Q: The target is a Roadblock/LAMTOR2 domain-containing protein from Exilibacterium tricleocarpae.

Target sequence: MSDSQKKDIDKQIRPVLRELNSTSNAMEASAVISRDGLSIASVMGTGVDPDRLGAMCAALLGLADTTAKELQRGELKQVLLDGAKGVLLLVHIGATHVLALAAKPNINLGMVLLEAKKTAQKLATII

Starting binder: SATERRIYVLKVMLEFFQNLYPVFDAKYKKSVADLGPDSELSQDLKTILNIMIRFMKEKREQIAENEALL

In silico complex, binder last:
Amino acid sequence: MSDSQKKDIDKQIRPVLRELNSTSNAMEASAVISRDGLSIASVMGTGVDPDRLGAMCAALLGLADTTAKELQRGELKQVLLDGAKGVLLLVHIGATHVLALAAKPNINLGMVLLEAKKTAQKLATII
Amino acid sequence: SATERRIYVLKVMLEFFQNLYPVFDAKYKKSVADLGPDSELSQDLKTILNIMIRFMKEKREQIAENEALL
């Protein structure tokens, strides 16, 4: 994929991420990350290194995906980190990308999972 | 450069597994001591450790390949 094509995809993805983040004021950040750990597009605050975040999310999801398969739990549906200071949700975008979503701790988990999966389906048609 | 960016990402992924491995290794050793090496928990923990070893090997190889392009 050429550099021009990557820039065009970023422009198509970022509005989708902004719409997701606007679903609730508890949503803090979102990113599309390749399975190789590269941040393709993100909507997040200052002071965040998107490539470091992307790498950590891709590594975590890859381990979870492989572990689920090898322990006979089947295809991984999502990874949820429900921490005292916030939520991080990882869902697949097709076979090659990951949607990462960070939110405040009191967000409705059912709502965020539903919206993340709908958004991942939409992003799969763009990528 | 794009190659330097990819090396950075690969190193962070390797670091993630390197930091996680000793945590699971300790859990595995405790499970073996408490339940024996053939228990379902001990076998599952060993599977997870082996997966991390494979990922760390893969990331080290990818780092070397990309560093050769610089």
């Amino acid at each position: 994929m050429s550099d021009s094509q990557k820039k065009d995809i970023d422009k198509q993805i970022r509005p989708v991420l902004r719409e997701l983040n606007s679903t609730s004021n508890a949503m803090e950040a979102s990113a599309v990350i390749s399975r190789d750990g590269l941040s393709i597009a993100s909507v997040m605050g200052t002071g965040v290194d998107p490539d470091r975040l992307g790498a950590m999310c891709a590594a975590l999801l890859g381990l979870a995906d492989t572990t689920a398969k090898e322990l006979q739990r089947g295809e991984l549906k999502q990874v949820l980190l429900d921490g005292a200071k916030g939520v991080l949700l990882l869902v697949h975008i097709g076979a090659t990308h990951v949607l990462a979503l960070a939110a405040k701790p009191n967000i409705n988990l059912g709502m965020v999972l539903l919206e993340a999966k709908k958004t991942a389906q939409k992003l799969a048609t763009i990528i | 450069s794009a190659t330097e960016r990819r090396i950075y990402v690969l190193k962070v992924m390797l670091e993630f597994f390197q930091n996680l491995y000793p945590v699971f290794d300790a859990k595995y050793k405790k499970s073996v001591a408490d339940l024996g090496p053939d228990s379902e928990l001990s076998q599952d923990l060993k599977t997870i450790l082996n997966i991390m070893i494979r990922f760390m090997k893969e990331k080290r190889e990818q780092i070397a390949e990309n560093e050769a392009l610089l």

Every structure and binding outcome here is predicted, not measured.

The first variant has glutamine in place of the binder's Arg6, leucine in place of Phe16 and histidine in place of Phe55. On the target, Arg6 pairs with Asp36, Phe16 rests on Ala59 and Leu60, and Phe55 covers Gly62, Leu63 and Thr66. What does this do to binding?

A: It greatly weakens predicted binding, and no reliable complex emerges. Losing a salt bridge and two phenyl rings together may be too costly. The starting design remains the reference, the best so far, on which each variant is built.

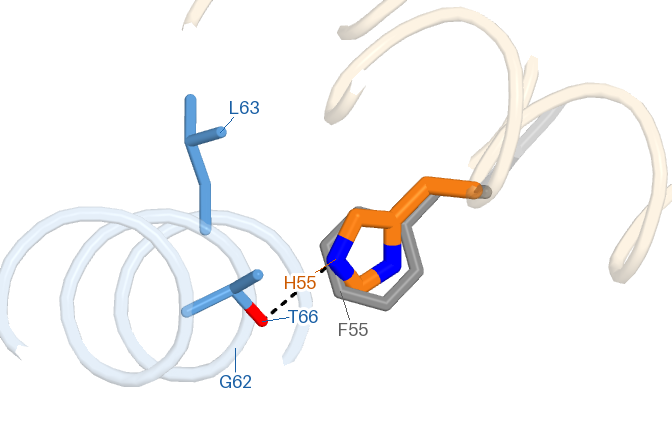
Histidine in place of Phe55 near target Gly62, Leu63 and Thr66, with old side chains gray, new ones orange and target residues blue. Only one of the repeated predictions is pictured each time, with dashes for its possible hydrogen bonds; only those that persist from model to model count as bonds in the text.

Q: Tryptophan goes in place of Leu20, which grazes target Leu63, and tyrosine in place of Arg54, which pairs with target Glu70. Stronger binder or weaker?

A: Much weaker, by prediction, with no dependable placement. Added bulk or the lost charge pair could be responsible.

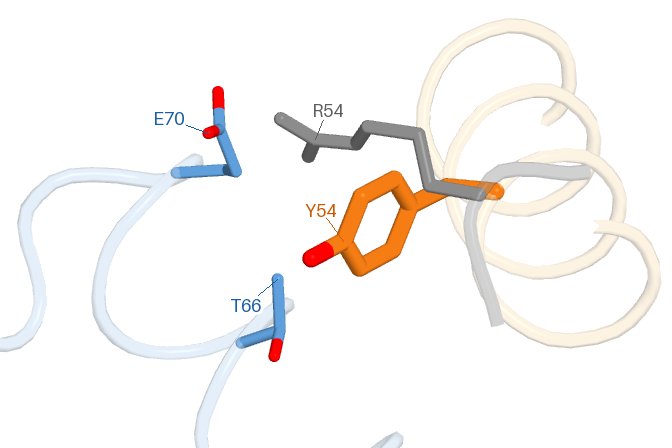
Tyrosine in place of Arg54, near target Thr66 and Glu70.

Q: On the first helix, isoleucine goes in place of both Thr3 and Val9, and leucine in place of Ile7. Only Val9 holds steady contacts, with target Gly37, Leu38, Asp51 and Ala55. Which way does binding move?

A: Upward in the prediction, making this the reference. Ile9 keeps those neighbours and may fill the space better, though the other two edits, still without steady contacts, could contribute.

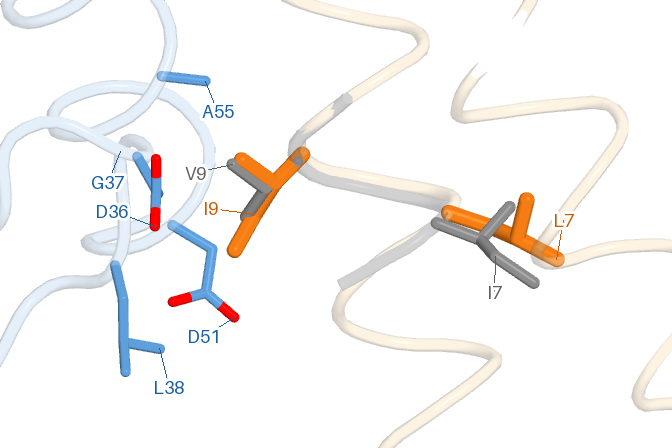
Isoleucine in place of Val9 and leucine in place of Ile7, with target Gly37, Leu38, Asp51 and Ala55.

Q: What is the effect of arginine in place of Tyr8 and glutamine in place of Met13? Tyr8 hydrogen-bonds to target Asp49 and lies against Asp51 and Arg52; Met13 covers target Ala55, Ala58 and Ala59.

A: Unfavourable: predicted binding suffers. Arg8 pairs with Asp51, and Gln13 hydrogen-bonds to the backbone of Asp36 and Ala55. These gains may not repay the lost tyrosine contacts.

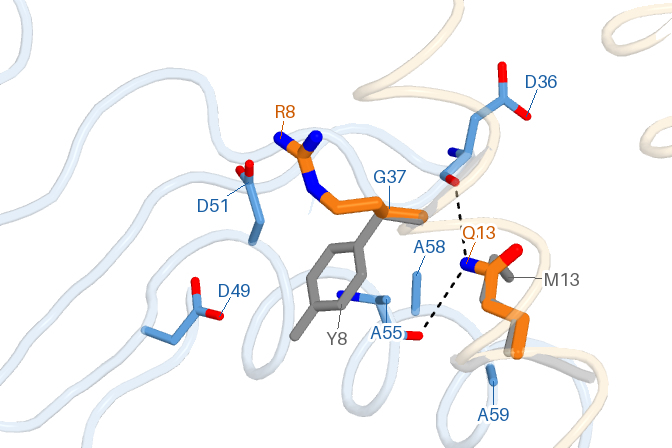
Glutamine in place of Met13 and arginine in place of Tyr8, with target Asp36, Asp49, Asp51 and Ala55.

Q: On the second helix, isoleucine goes in place of Asp44, which touches target Leu71, and glutamine in place of Leu69, which has no steady contact. The consequence?

A: Improvement, as modelled, and this becomes the reference. Ile44 also meets Leu71, plausibly suiting that greasy side chain better than a carboxylate does. Gln69 makes no lasting contact.

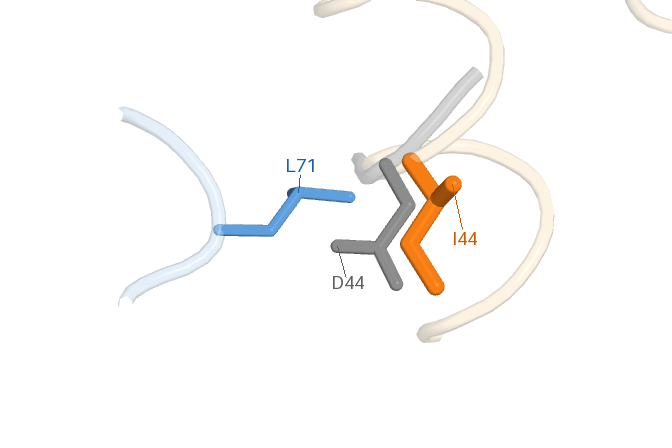
Isoleucine in place of Asp44, beside target Leu71.

Q: How does valine in place of Ile9 look, with aspartate in place of Ile44? The isoleucines touch the target's Leu38 patch and Leu71, respectively.

A: Poor; computed binding deteriorates, although the neighbours are unchanged. This double reversal suggests that at least one isoleucine matters, probably through better nonpolar packing.

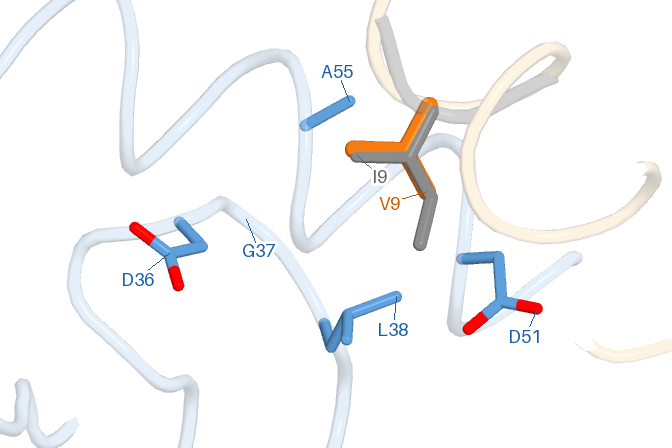
Valine in place of Ile9, near target Gly37, Leu38, Asp51 and Ala55.

Q: Asparagine goes in place of Arg5, and isoleucine in place of Met52. Arg5 pairs with target Asp51, leans on Leu38 and hydrogen-bonds to the Ser39 backbone; Met52 meets target Leu63. What happens to binding?

A: It weakens sharply in the prediction. Asn5 holds no steady contact and Ile52 only brushes Leu63. Both probably lack the reach required.

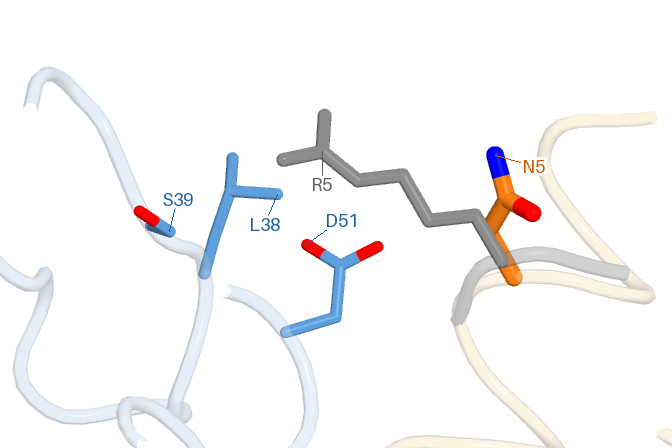
Asparagine in place of Arg5, near target Leu38, Ser39 and Asp51.

Q: Lysine goes in place of Arg6, the partner of target Asp36, and glutamate in place of Val12, which sits on target Arg52 and Ala55. Stronger or weaker?

A: Far weaker, as computed. Lys6 loses Asp36. Glu12 pairs with Arg52 but leaves Ala55, and binder Glu15 loses its own bridge to Arg52, so the acids may compete.

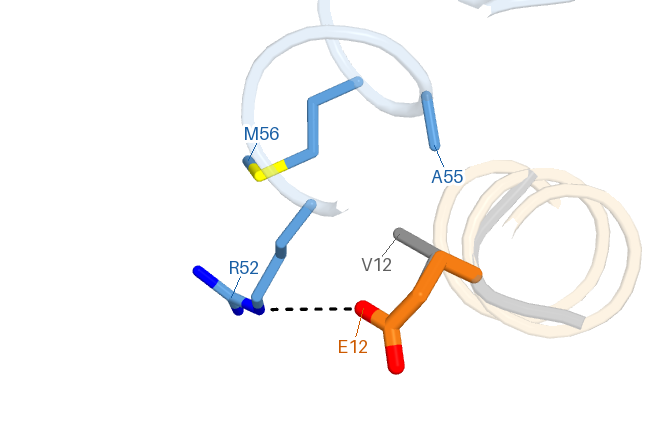
Glutamate in place of Val12, near target Arg52, Ala55 and Met56.

Q: Take lysine in place of Arg6 again, with tyrosine in place of Phe16, over target Ala59 and Leu60, and methionine in place of Ile51, which spans target Leu63, Thr66, Thr67 and Glu70. Which direction?

A: Steeply downward in the prediction. With no trustworthy complex, contacts cannot show which edit is responsible.

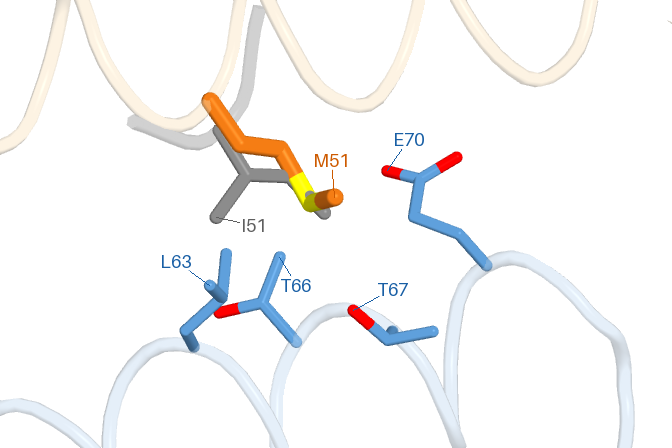
Methionine in place of Ile51, near target Leu63, Thr66, Thr67 and Glu70.

Q: Characterise lysine in place of Tyr8, which touches target Asp49, Asp51 and Arg52, plus methionine in place of Phe55, on target Gly62, Leu63 and Thr66.

A: Unfavourable for modelled binding. Lys8 retains only Asp49, through a salt bridge, and Met55 loses Thr66. Flexible chains probably cover these surfaces less well than rings.

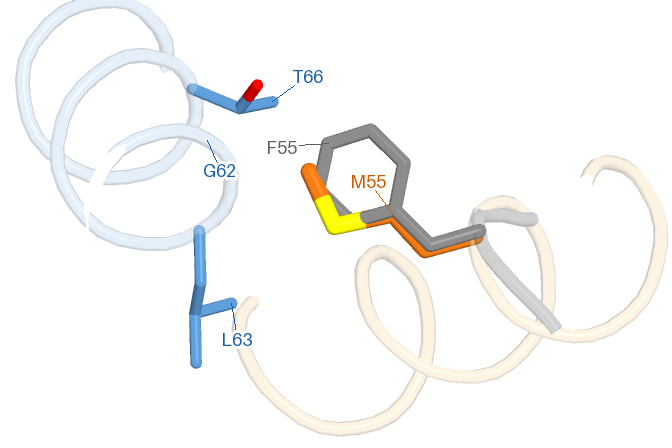
Methionine in place of Phe55, near target Gly62, Leu63 and Thr66.

Q: Glutamine goes in place of Glu15, valine in place of Leu20 and phenylalanine in place of Ile44. The originals pair with target Arg52, graze Leu63 and touch Leu71, respectively. In one word?

A: Decline, by prediction. Phe44 still meets Leu71, but Gln15 and Val20 have no steady partners. The missing salt bridge is a plausible cause.

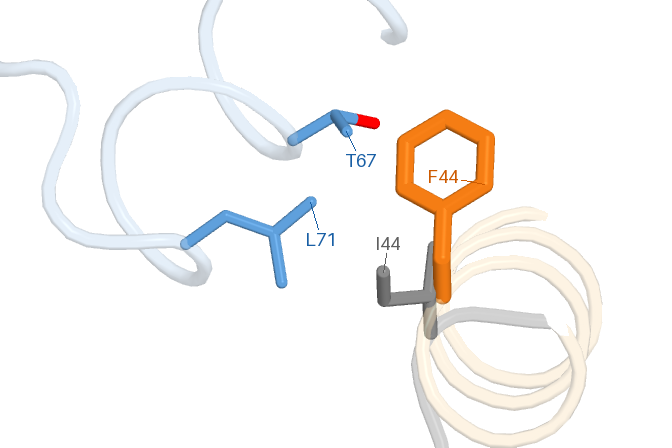
Phenylalanine in place of Ile44, near target Thr67 and Leu71.

Q: How does glutamine in place of Met13 look alongside tyrosine in place of Phe17? Met13 covers the three target alanines, and Phe17 lies by target Ala59 and Leu63.

A: Promising: predicted binding improves, and this becomes the reference. Gln13 hydrogen-bonds to the backbone of Asp36 and Ala55, and Tyr17 to that of Ala59. Both still pack on alanine, so they may satisfy backbone groups while keeping the surface covered. Gln13 also featured in an earlier loss, so its separate worth is uncertain.

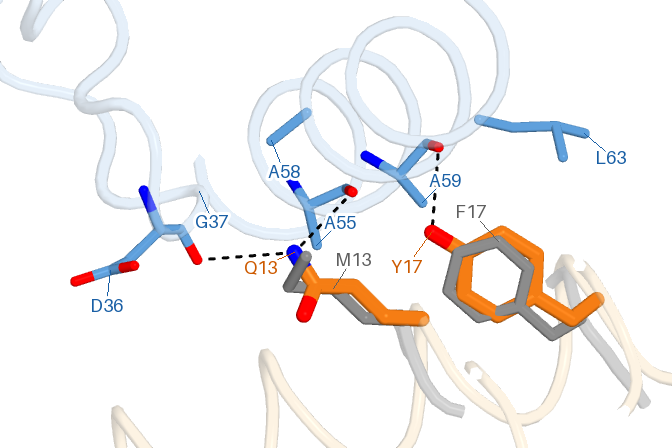
Glutamine in place of Met13 and tyrosine in place of Phe17, with target Asp36, Ala55, Ala59 and Leu63.

Q: Phenylalanine goes in place of Tyr8, which hydrogen-bonds to target Asp49, and alanine in place of Ile48, which rests on target Thr67. What does that do?

A: It weakens computed binding. Phe8 keeps Asp51 and Arg52 but lacks the hydroxyl for Asp49, while Ala48 only skims Leu63 and Thr67. Either loss could outweigh a new bridge from binder Glu40 to target Arg73.

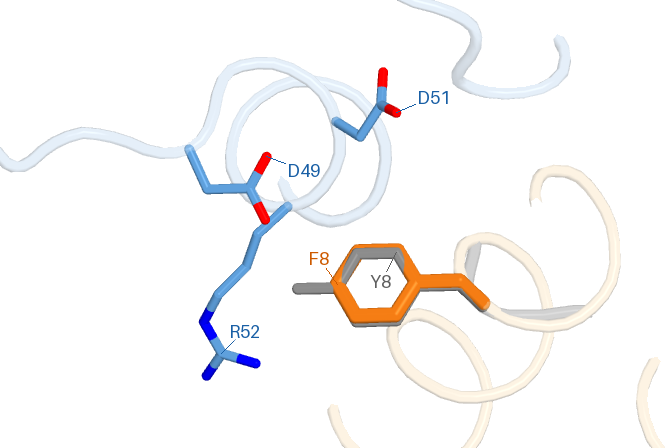
Phenylalanine in place of Tyr8, near target Asp49, Asp51 and Arg52.

Q: Histidine goes in place of Gln13, tyrosine in place of Phe16 and glutamine in place of Ile44. Gln13 bonds to the target backbone, Phe16 now covers target Met56, Ala59 and Leu60, and Ile44 meets Leu71. Stronger or weaker?

A: Much weaker in the prediction, with no credible arrangement. Polar groups may suit the two nonpolar sites poorly, and histidine may miss glutamine's hydrogen bonds.

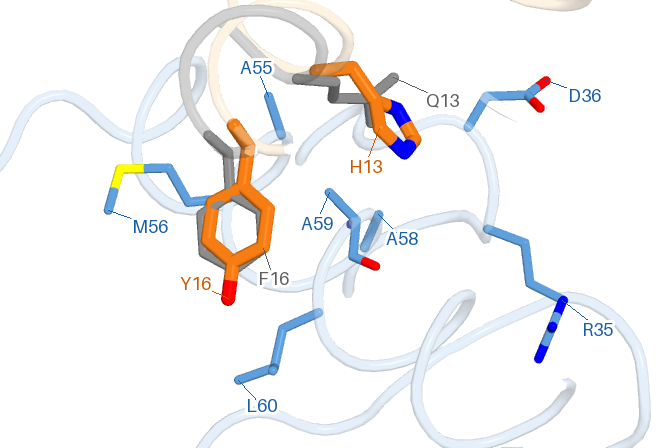
Histidine in place of Gln13 and tyrosine in place of Phe16, with target Asp36, Ala55, Met56, Ala59 and Leu60.

Q: Which way does binding go with methionine in place of Phe16, on that same patch, and tyrosine in place of Phe55, on target Gly62, Leu63 and Thr66?

A: Far downward, as modelled. Tyr55 hydrogen-bonds to Thr66 and the Gly62 backbone, but Met16 loses Ala59 and binder Glu15 loses Arg52. New hydrogen bonds apparently cannot make up for the altered packing.

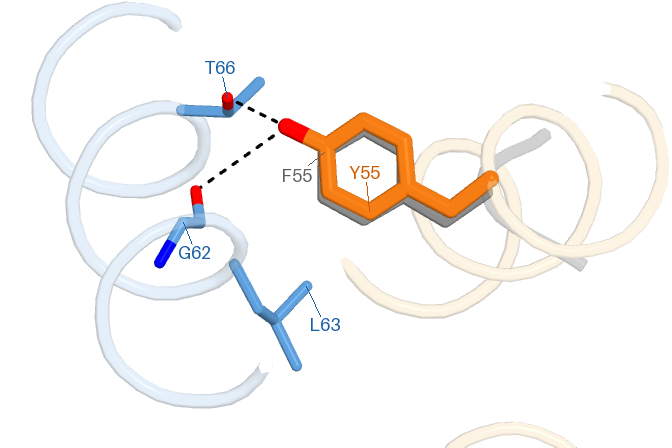
Tyrosine in place of Phe55, near target Gly62, Leu63 and Thr66.

Q: What is the effect of glutamate in place of Tyr17, bonded to target Ala59, and isoleucine in place of Phe55, spanning target Gly62 to Thr66?

A: Very unfavourable for predicted binding. Glu17 hardly reaches Ala59, and Ile55 keeps only Leu63. Removing both rings probably leaves this helix face poorly covered.

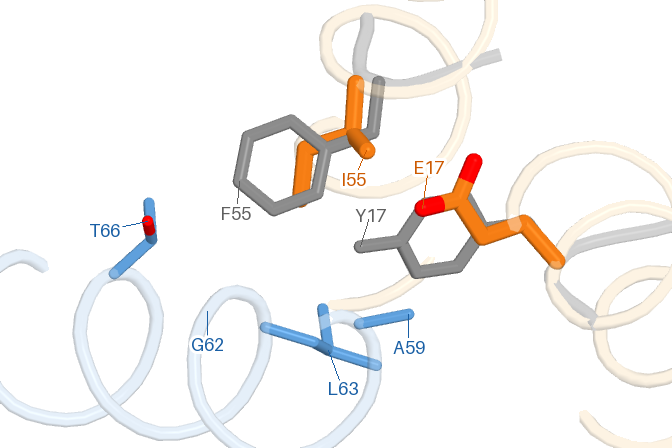
Isoleucine in place of Phe55 and glutamate in place of Tyr17, with target Ala59, Gly62, Leu63 and Thr66.

Q: Tyrosine goes in place of Phe16 and serine in place of Phe55, the rings beside target Leu60 and Leu63, respectively. One word?

A: Decline, predicted to be large, with no convincing complex. Serine is probably too small, and a hydroxyl at position 16 may be unwelcome, though it is never tested alone.

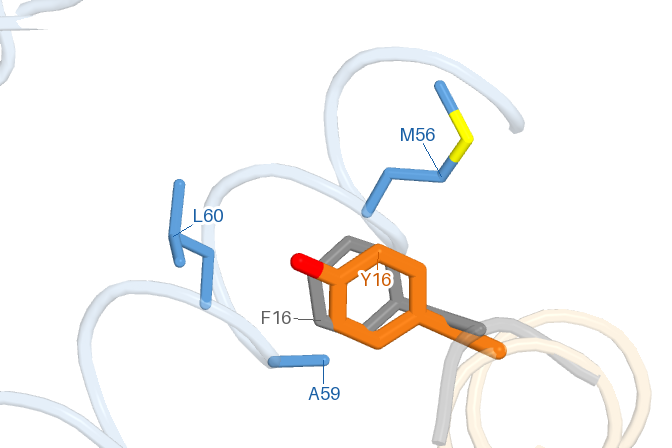
Tyrosine in place of Phe16, near target Met56, Ala59 and Leu60.

Q: How does valine in place of Tyr17, on target Ala59, look with phenylalanine in place of Ile48, on target Thr67?

A: Very poor, by prediction. Val17 loses the hydrogen bond, both new residues barely meet the target, and binder Ile51 and Met52 lose Leu63. The changed sizes may unsettle the second helix.

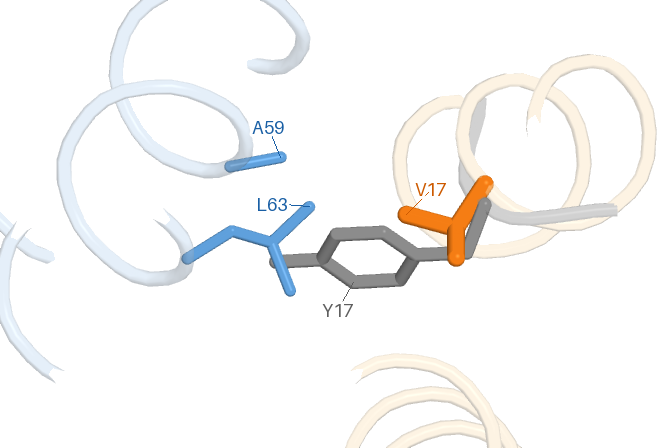
Valine in place of Tyr17, near target Ala59 and Leu63.

Q: Glutamate goes in place of Tyr8, asparagine in place of Gln13 and leucine in place of Glu15. The originals bond to target Asp49, the backbone of Asp36 and Ala55, and Arg52, respectively. What does this do?

A: It greatly weakens expected binding, leaving no reliable complex. Glu8 may repel the target's aspartates, Asn13 may fall short, and leucine cannot form a salt bridge.

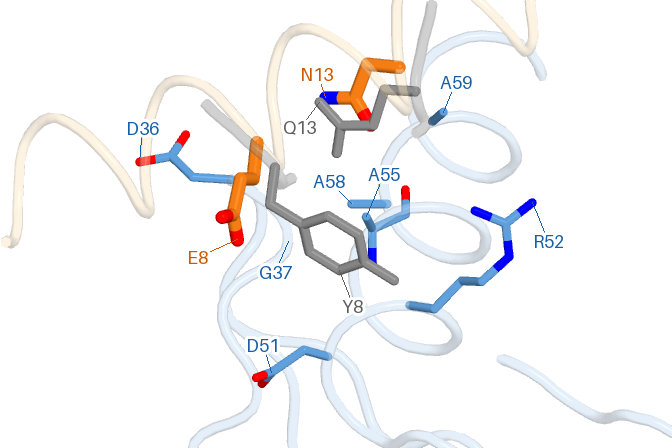
Asparagine in place of Gln13 and glutamate in place of Tyr8, with target Asp36, Asp51, Arg52 and Ala55.

Q: Which design is best overall?

A: The reference carrying Ile3, Leu7, Ile9, Gln13, Tyr17, Ile44 and Gln69. It is predicted to bind far better than the start, with a confidently modelled interface.

Final sequence: SAIERRLYILKVQLEFYQNLYPVFDAKYKKSVADLGPDSELSQILKTILNIMIRFMKEKREQIAENEAQL

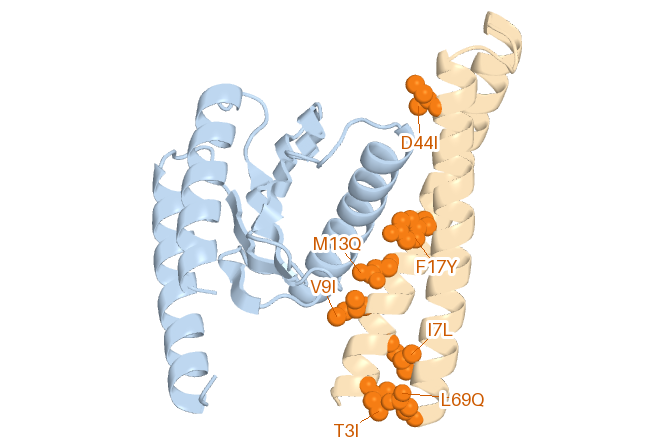
The final complex, with the target pale blue, the binder pale orange and side chains that differ from the start as orange spheres.

Q: What does this target want from a binder?

A: The predictions favour nonpolar cover for the target helix from Ala55 to Leu71: binder Phe16 and Phe55 as rings, with Val12, Ile44, Ile48, Ile51 and Met52 around them, and Ile9 beside target Leu38. Within that area, they favour Gln13 and Tyr17 together, bonding to the target backbone. At the edges, they favour binder Arg5 with target Asp51, Tyr8 with Asp49, Glu15 with Arg52 and Arg54 with Glu70. Arg6 also seems worth keeping, although its bridge to Asp36 is not steady in the final model.

Because the edits come in groups, individual roles remain inferences. The pattern argues against replacing Phe16 or Phe55, shrinking the side chains at 5, 17 or 48, and trading packing for an extra charge pair.